A minibinder for a Nitrospirota thioredoxin domain-containing protein

How does a helical binder hold on to a surface made largely of loops? This site on a thioredoxin domain-containing protein from Nitrospirota mixes small nonpolar side chains with charged ones and exposed backbone. Water already satisfies the polar groups, so a binder must offer something in return wherever it pushes that water aside.

The target sequence is: MAGTVEDVRDENYKEFTDSPGAVVAYGLATCEPCKTYDPILEETAAKFPGIKVGKAKMHVPGRCREIKKTHTFETYPTTHFFANGKLLLTREGVVEPAELAALISDHLTK

The starting binder, 65 residues long, is: GSEEEEEFSERFEEAIESGNSRSYRRMKRAVIRARESGLSEFFTEEDYEDMLEQLDELEEKQRAA

Modelled complex:
Amino acid sequence: MAGTVEDVRDENYKEFTDSPGAVVAYGLATCEPCKTYDPILEETAAKFPGIKVGKAKMHVPGRCREIKKTHTFETYPTTHFFANGKLLLTREGVVEPAELAALISDHLTK
Amino acid sequence: GSEEEEEFSERFEEAIESGNSRSYRRMKRAVIRARESGLSEFFTEEDYEDMLEQLDELEEKQRAA
């Protein structure tokens, strides 16, 4: 749904990232910075309704197996920016609202 | 996965999102039983250890709050 953060998992990962513009944040339930990132992601989804914004719950067993095979994450949160299935950018840590909006505007909303 | 694997993962997610220590402890017992019962085909020993560590950490945070 445009305007809100979607749950990203193996079943929808390819479709999600094949979109013209997609942002995927990867997190864990025990990651405190990930909790502070949640409202930033929701605000961003609302700001850019034409961009898919999603969160992958890496802590839930069996949910992100294929995602984990494709990517290795050294820290959480990590944010991926995709355009038409191609990974364009990676950012580690919480991305502040202004920077996140700028990255989306500069790379995903042409 | 299997229907059993998906059900277990949903239970774990629900427990984690509940935010209460009784749910964490109940889920810990369920994880231990699952490991002993042989759900190991779908979850590795590392998966079980991860689940238990997460539940322990969340329970500890709940106590500190």

All structures and outcomes here are computed rather than measured, and real binding may differ. Each variant is made from the best design so far, called the template, and compared with it. Mutations are always in the binder, which meets the target through helix 1, helix 3 and a loop.

Q: What does E5Q/F43M do, changing helix 1 and the loop together?

A: The predicted effect is neutral, and the template stays. Binder E5 forms a salt bridge with target R65, whereas uncharged Q5 only grazes target G62 and R65. Methionine at 43 rests against target P61 as phenylalanine does, perhaps supplying similar nonpolar cover, and binder E13 gains packing against target K57.

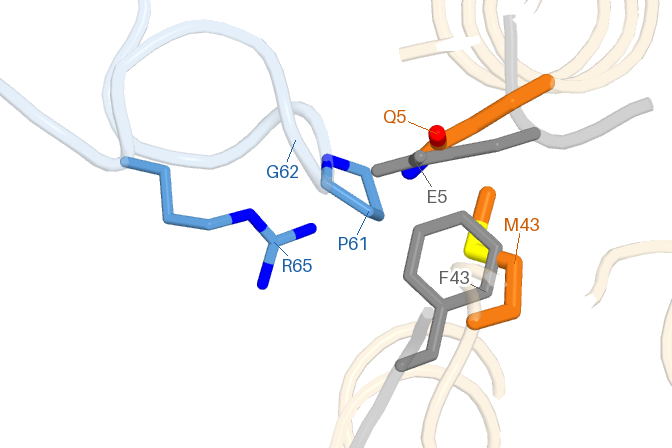
E5Q/F43M near target P61, G62 and R65, with old side chains in gray, new ones in orange and target residues in blue. Here and below, any dashes link polar atoms that lie close in one sampled model; only those that persist from model to model count as bonds in the text.

Q: What about D47E, which lengthens an acid in helix 3 by one carbon?

A: The predicted effect is strongly positive, and this variant becomes the template. Binder D47 has no stable contact with the target, while E47 forms a salt bridge with target R65. The charge is unchanged, so the extra reach probably accounts for the gain.

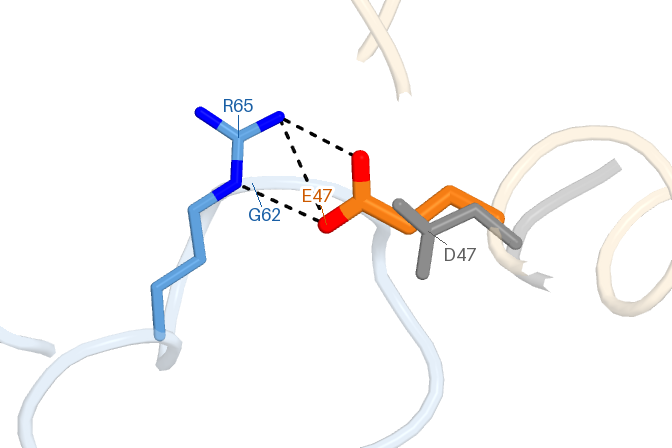
D47E beside target G62 and R65.

Q: How does E13W/E57G, in helices 1 and 3, fare?

A: Its predicted effect is strongly negative. In the template, E13 pairs with target K57 and R63 and lies against target V60, while E57 touches target T30. The variant cannot be placed reliably on the target, so its contacts are unknown. Trading an acid for a bulky ring may hurt, and glycine may loosen the helix, but the two cannot be separated here.

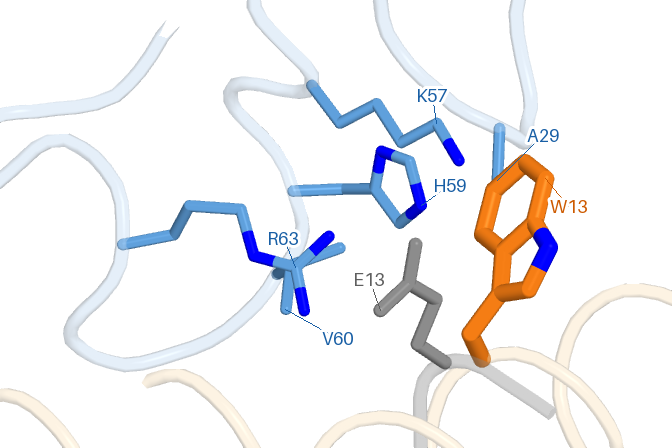
E13W with target A29, K57, H59, V60 and R63.

Q: Suppose the loop gets a larger ring, with F43W?

A: This has a negative predicted effect. Both phenylalanine and tryptophan sit against target P61, so the contacts do not explain the difference. Aromatic rings generally pair well with proline, but the larger one may fit this space less comfortably.

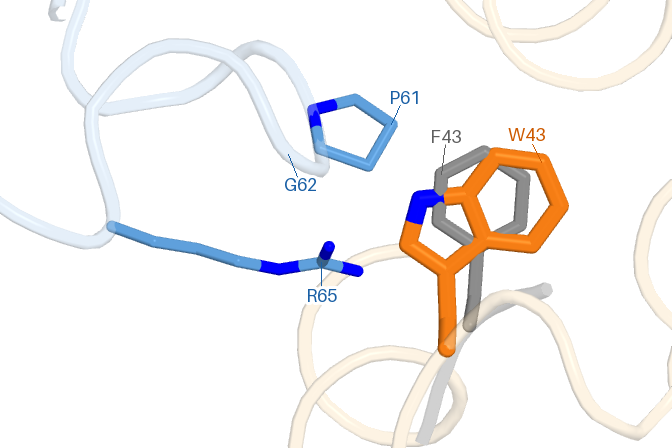
F43W near target P61, G62 and R65.

Q: What follows from E6A/L58Y, in helices 1 and 3?

A: A large negative effect is predicted. Binder position 6 has no lasting contact before or after. Binder L58 leans on target T30, and Y58 keeps that contact while adding packing and a backbone hydrogen bond at target A29. Added contacts evidently guarantee nothing. The ring may be too bulky, although E6A could also contribute.

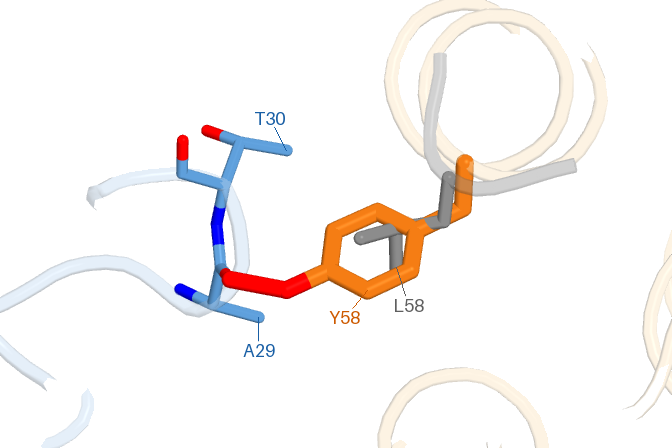
L58Y beside target A29 and T30.

Q: And D50K/Q54I, both in helix 3?

A: The predicted effect is neutral, so neither is kept. Binder position 50 finds no steady partner with either charge. Binder I54 covers target T30 and H59 as Q54 does, but loses the hydrogen bond to the H59 backbone. Binder F12 gains packing on that histidine, which may help compensate.

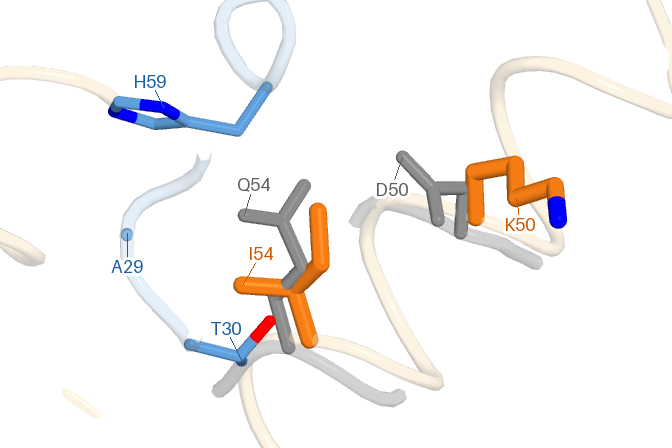
D50K/Q54I with target A29, T30 and H59.

Q: What if the loop residue shrinks, with F43V?

A: Here the predicted effect is strongly negative. Where F43 lies against target P61, the short valine only brushes that proline and target R65. Binder F12 and E47 pick up packing nearby without making good the loss. Together with the tryptophan result, this suggests that position 43 needs a side chain of a particular size.

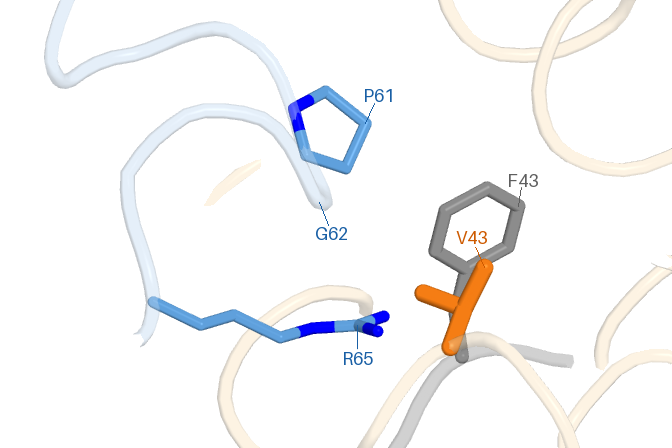
F43V near target P61, G62 and R65.

Q: Near the end of helix 3, what does K61N do?

A: The prediction is essentially unchanged, and the template stays. Binder K61 hydrogen-bonds to the backbone of target T30 and forms a salt bridge with target E32, which the shorter, neutral N61 scarcely reaches. The contacts do not explain why this costs so little, though exposed polar pairs often gain little over contact with water.

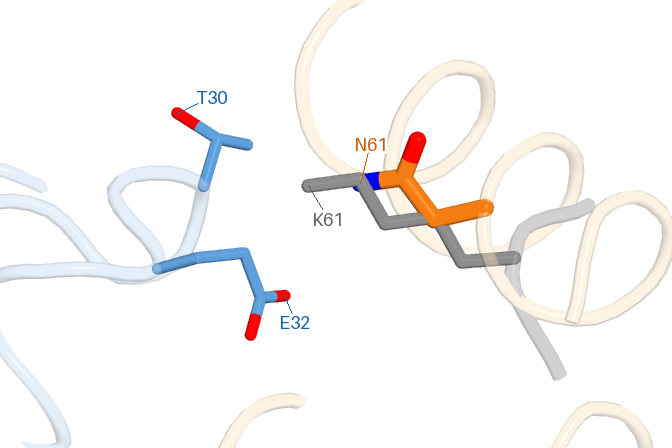
K61N beside target T30 and E32.

Q: How does F42Y, which adds a hydroxyl in the loop, compare?

A: It is neutral in predicted effect and is not carried forward. Either residue hydrogen-bonds to target R65 through its own backbone, a contact that presumably depends little on the tip of the ring.

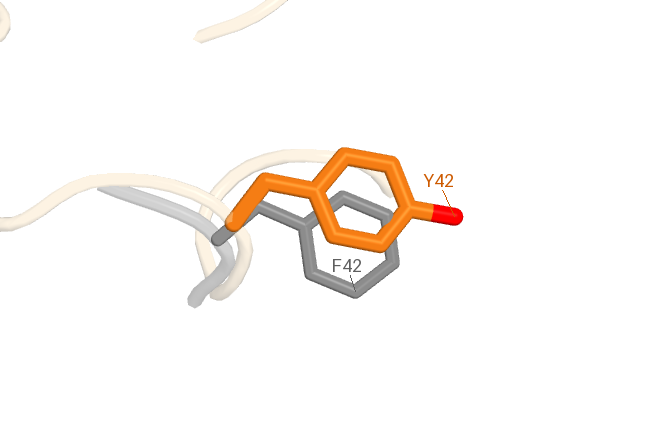
F42Y, with no target residue near enough to be drawn.

Q: What comes of E47Q/L58F in helix 3?

A: The pair has a strongly negative predicted effect. Binder Q47 loses the salt bridge to target R65 and merely skims target G62. Binder F58 contacts target A29 as well as T30, while binder K61 loses its hydrogen bond to the T30 backbone. Lost charge and added bulk are both plausible causes, and neither is isolated.

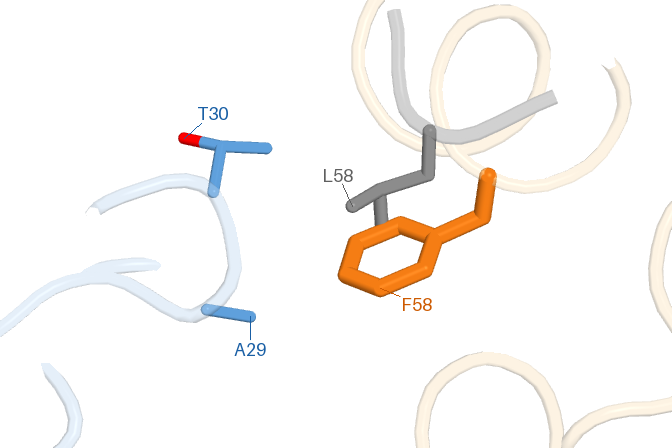
L58F beside target A29 and T30.

Q: What happens with E13I/F43V, which puts branched nonpolar residues in helix 1 and the loop?

A: The effect is predicted to be strongly negative. No dependable arrangement of the complex emerges to replace the template's, in which E13 pairs with target K57 and R63 and F43 covers target P61. Since F43V is very costly alone, the share due to E13I is uncertain.

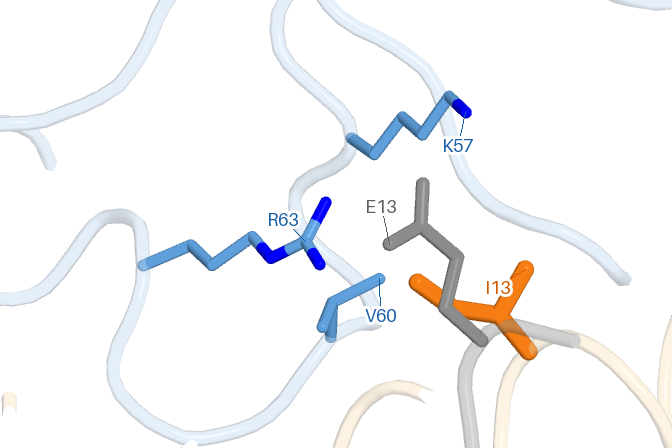
E13I with target K57, V60 and R63.

Q: And E13M on its own?

A: The predicted effect is negative. Methionine lies against target K57 and V60 but cannot form glutamate's salt bridges with target K57 and R63. Binder E10 now pairs with that arginine and binder E17 hydrogen-bonds to target H59, yet the variant still falls short. This suggests that the basic patch favors an acid at position 13 itself.

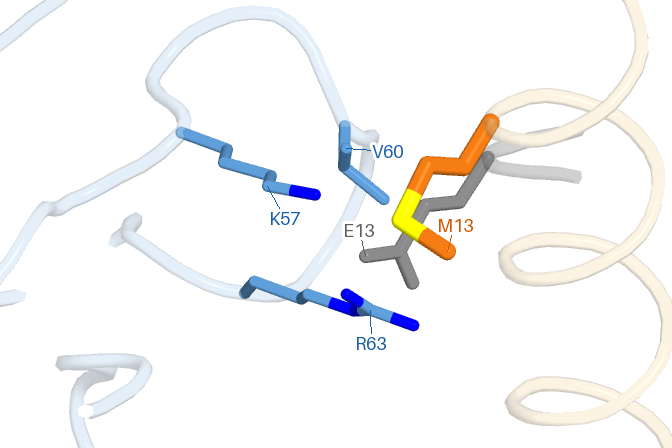
E13M with target K57, V60 and R63.

Q: One turn earlier in helix 1, what does S9V do?

A: A negative effect is predicted. Binder S9 hydrogen-bonds to the backbone of target P61, while valine makes only glancing contact with target V60, P61 and R63. Binder E5 also loses its salt bridge to target R65. Either the missing hydroxyl or the branched bulk could be responsible.

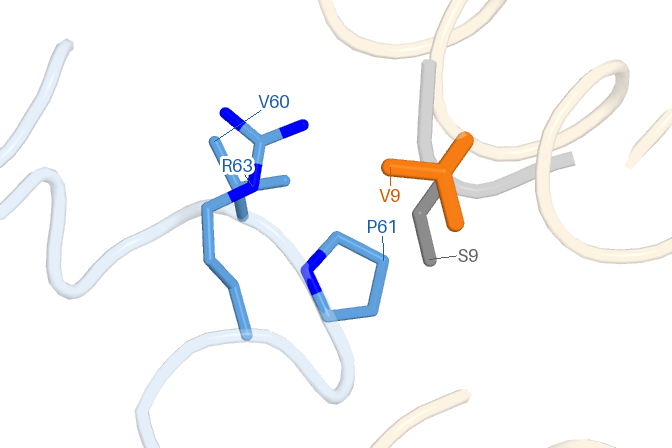
S9V near target V60, P61 and R63.

Q: What about a ring at the same place, with S9F?

A: This too is negative in predicted effect. Binder F9 trades the hydrogen bond for packing against target P61 and G62. Other contacts appear, including a salt bridge from binder E13 to target R9, but binder F43 loses its hold on the proline. The new ring may be competing with it for room.

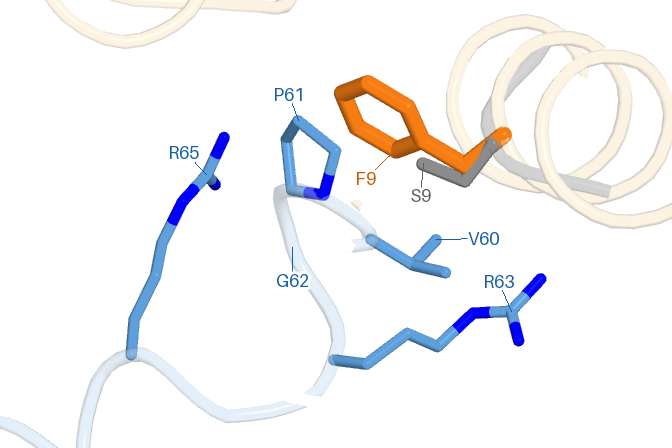
S9F among target V60, P61, G62, R63 and R65.

Q: How does I16T/K61R, in helices 1 and 3, turn out?

A: The predicted effect is positive, and both mutations join D47E in the template. Binder T16 keeps isoleucine's packing against target A29 and adds a hydrogen bond to target H59. Binder R61 keeps lysine's bonds to target E32 and the T30 backbone, and also lies against that threonine. Binder F12 and E13 gain packing too. Each mutation seems to add something while preserving the old contacts, but neither can claim the credit alone.

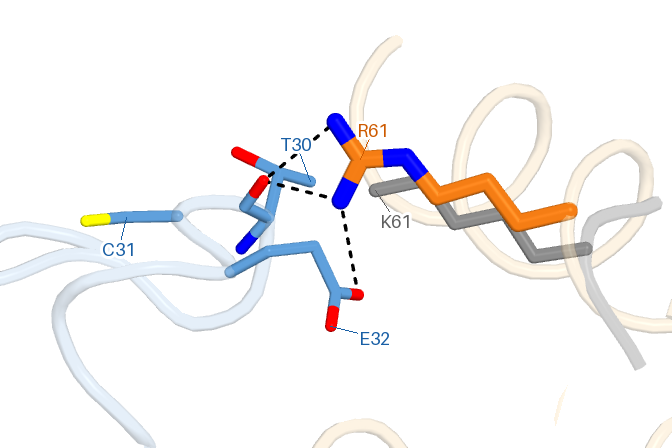
K61R beside target T30, C31 and E32.

Q: What does S9A do to this template?

A: Its predicted effect is neutral, and serine stays. Alanine lacks the hydrogen bond to target P61 and only lightly meets the surface, while binder E6 gains salt bridges with target R9 and R63. Bulk now looks a likelier problem for valine and phenylalanine than the missing hydroxyl, though the template differs and the new bridges may compensate.

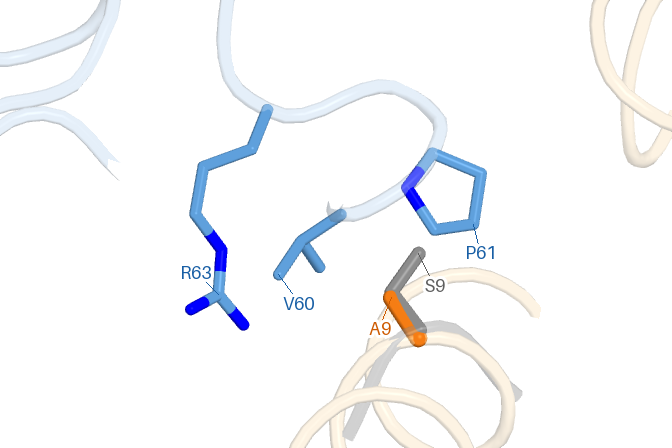
S9A near target V60, P61 and R63.

Q: Suppose an acid in helix 1 is shortened, with E10D?

A: No appreciable effect is predicted, so the template stands. Binder E10 hardly meets target R63, whereas D10 forms a salt bridge with it. That arginine already pairs with binder E13, so another acid may have little to add.

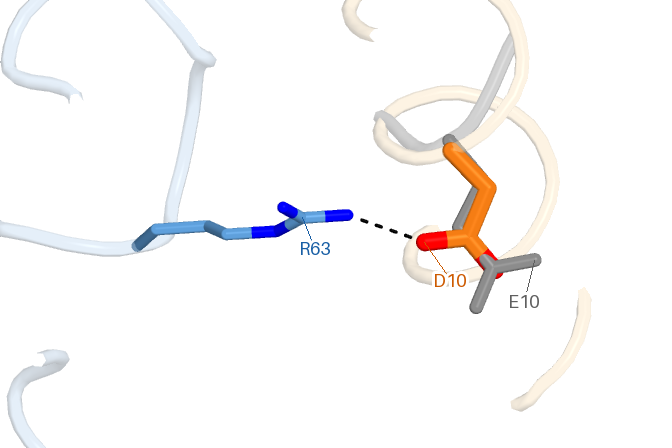
E10D beside target R63.

Q: What does removing a charge from helix 3 with E53Q do?

A: The predicted effect is neutral, and the mutation is left behind. Neither residue makes lasting contact with the target, which probably explains the indifference. A salt bridge appears between binder E6 and target R9 without evident benefit.

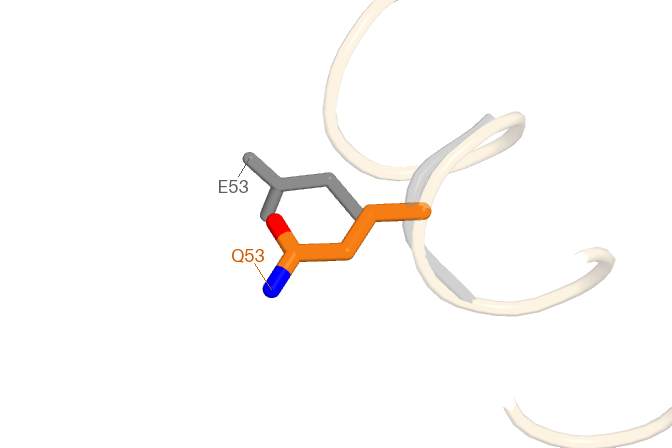
E53Q, with no target residue close enough to show.

Q: What if E47D restores the original aspartate in helix 3?

A: The reversal has a negative predicted effect, and E47 stays. In this setting D47 does form a salt bridge with target R65, as glutamate does, so the mere presence of a bridge cannot explain the result. The longer side chain may reach the arginine with better geometry.

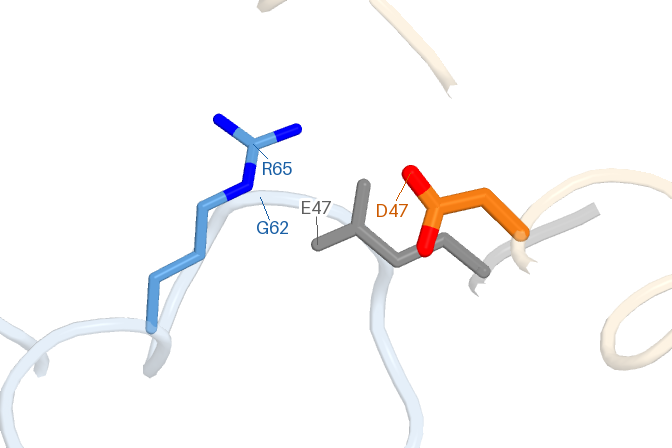
E47D beside target G62 and R65.

The best design overall carries I16T/D47E/K61R. Their combined predicted effect relative to the start is strongly positive, and the interface is modelled with confidence. Its sequence is: GSEEEEEFSERFEEATESGNSRSYRRMKRAVIRARESGLSEFFTEEEYEDMLEQLDELEERQRAA

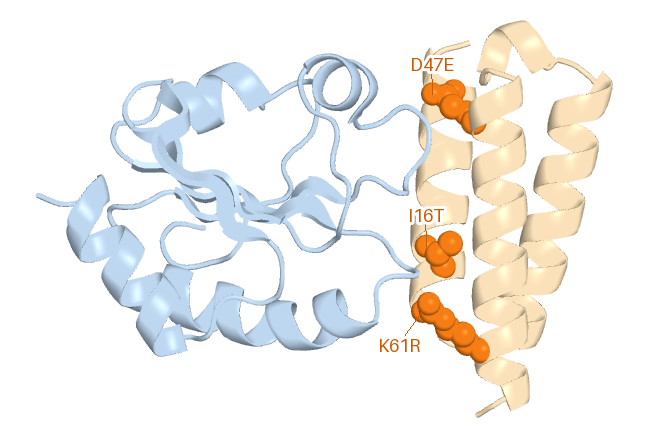
The whole final complex, with the target in pale blue, the binder in pale orange and side chains that differ from the start as orange spheres.

What, then, does this target want from a binder? The predictions favor well-placed acids facing its basic residues. Glutamate at binder position 47 pairs with target R65 and outperforms aspartate in both directions of the swap, while glutamate at 13 serves target K57 and R63. Binder E5 and E17 add further salt bridges. Among these charges, binder F12, F43 and M51 cover target P61. Position 43 favors phenylalanine, with methionine apparently tolerated, and position 9 favors a small residue, serine or alanine.

Toward target A29, T30, E32 and H59, the predictions favor binder T16 and R61 taken together, each combining packing with polar bonds, alongside leucine at 58. They argue against valine or tryptophan at 43, bulk at 9 and a nonpolar residue at 13. Aromatic rings at 58 and an uncharged residue at 47 also look unfavorable, though that evidence comes only from paired mutations.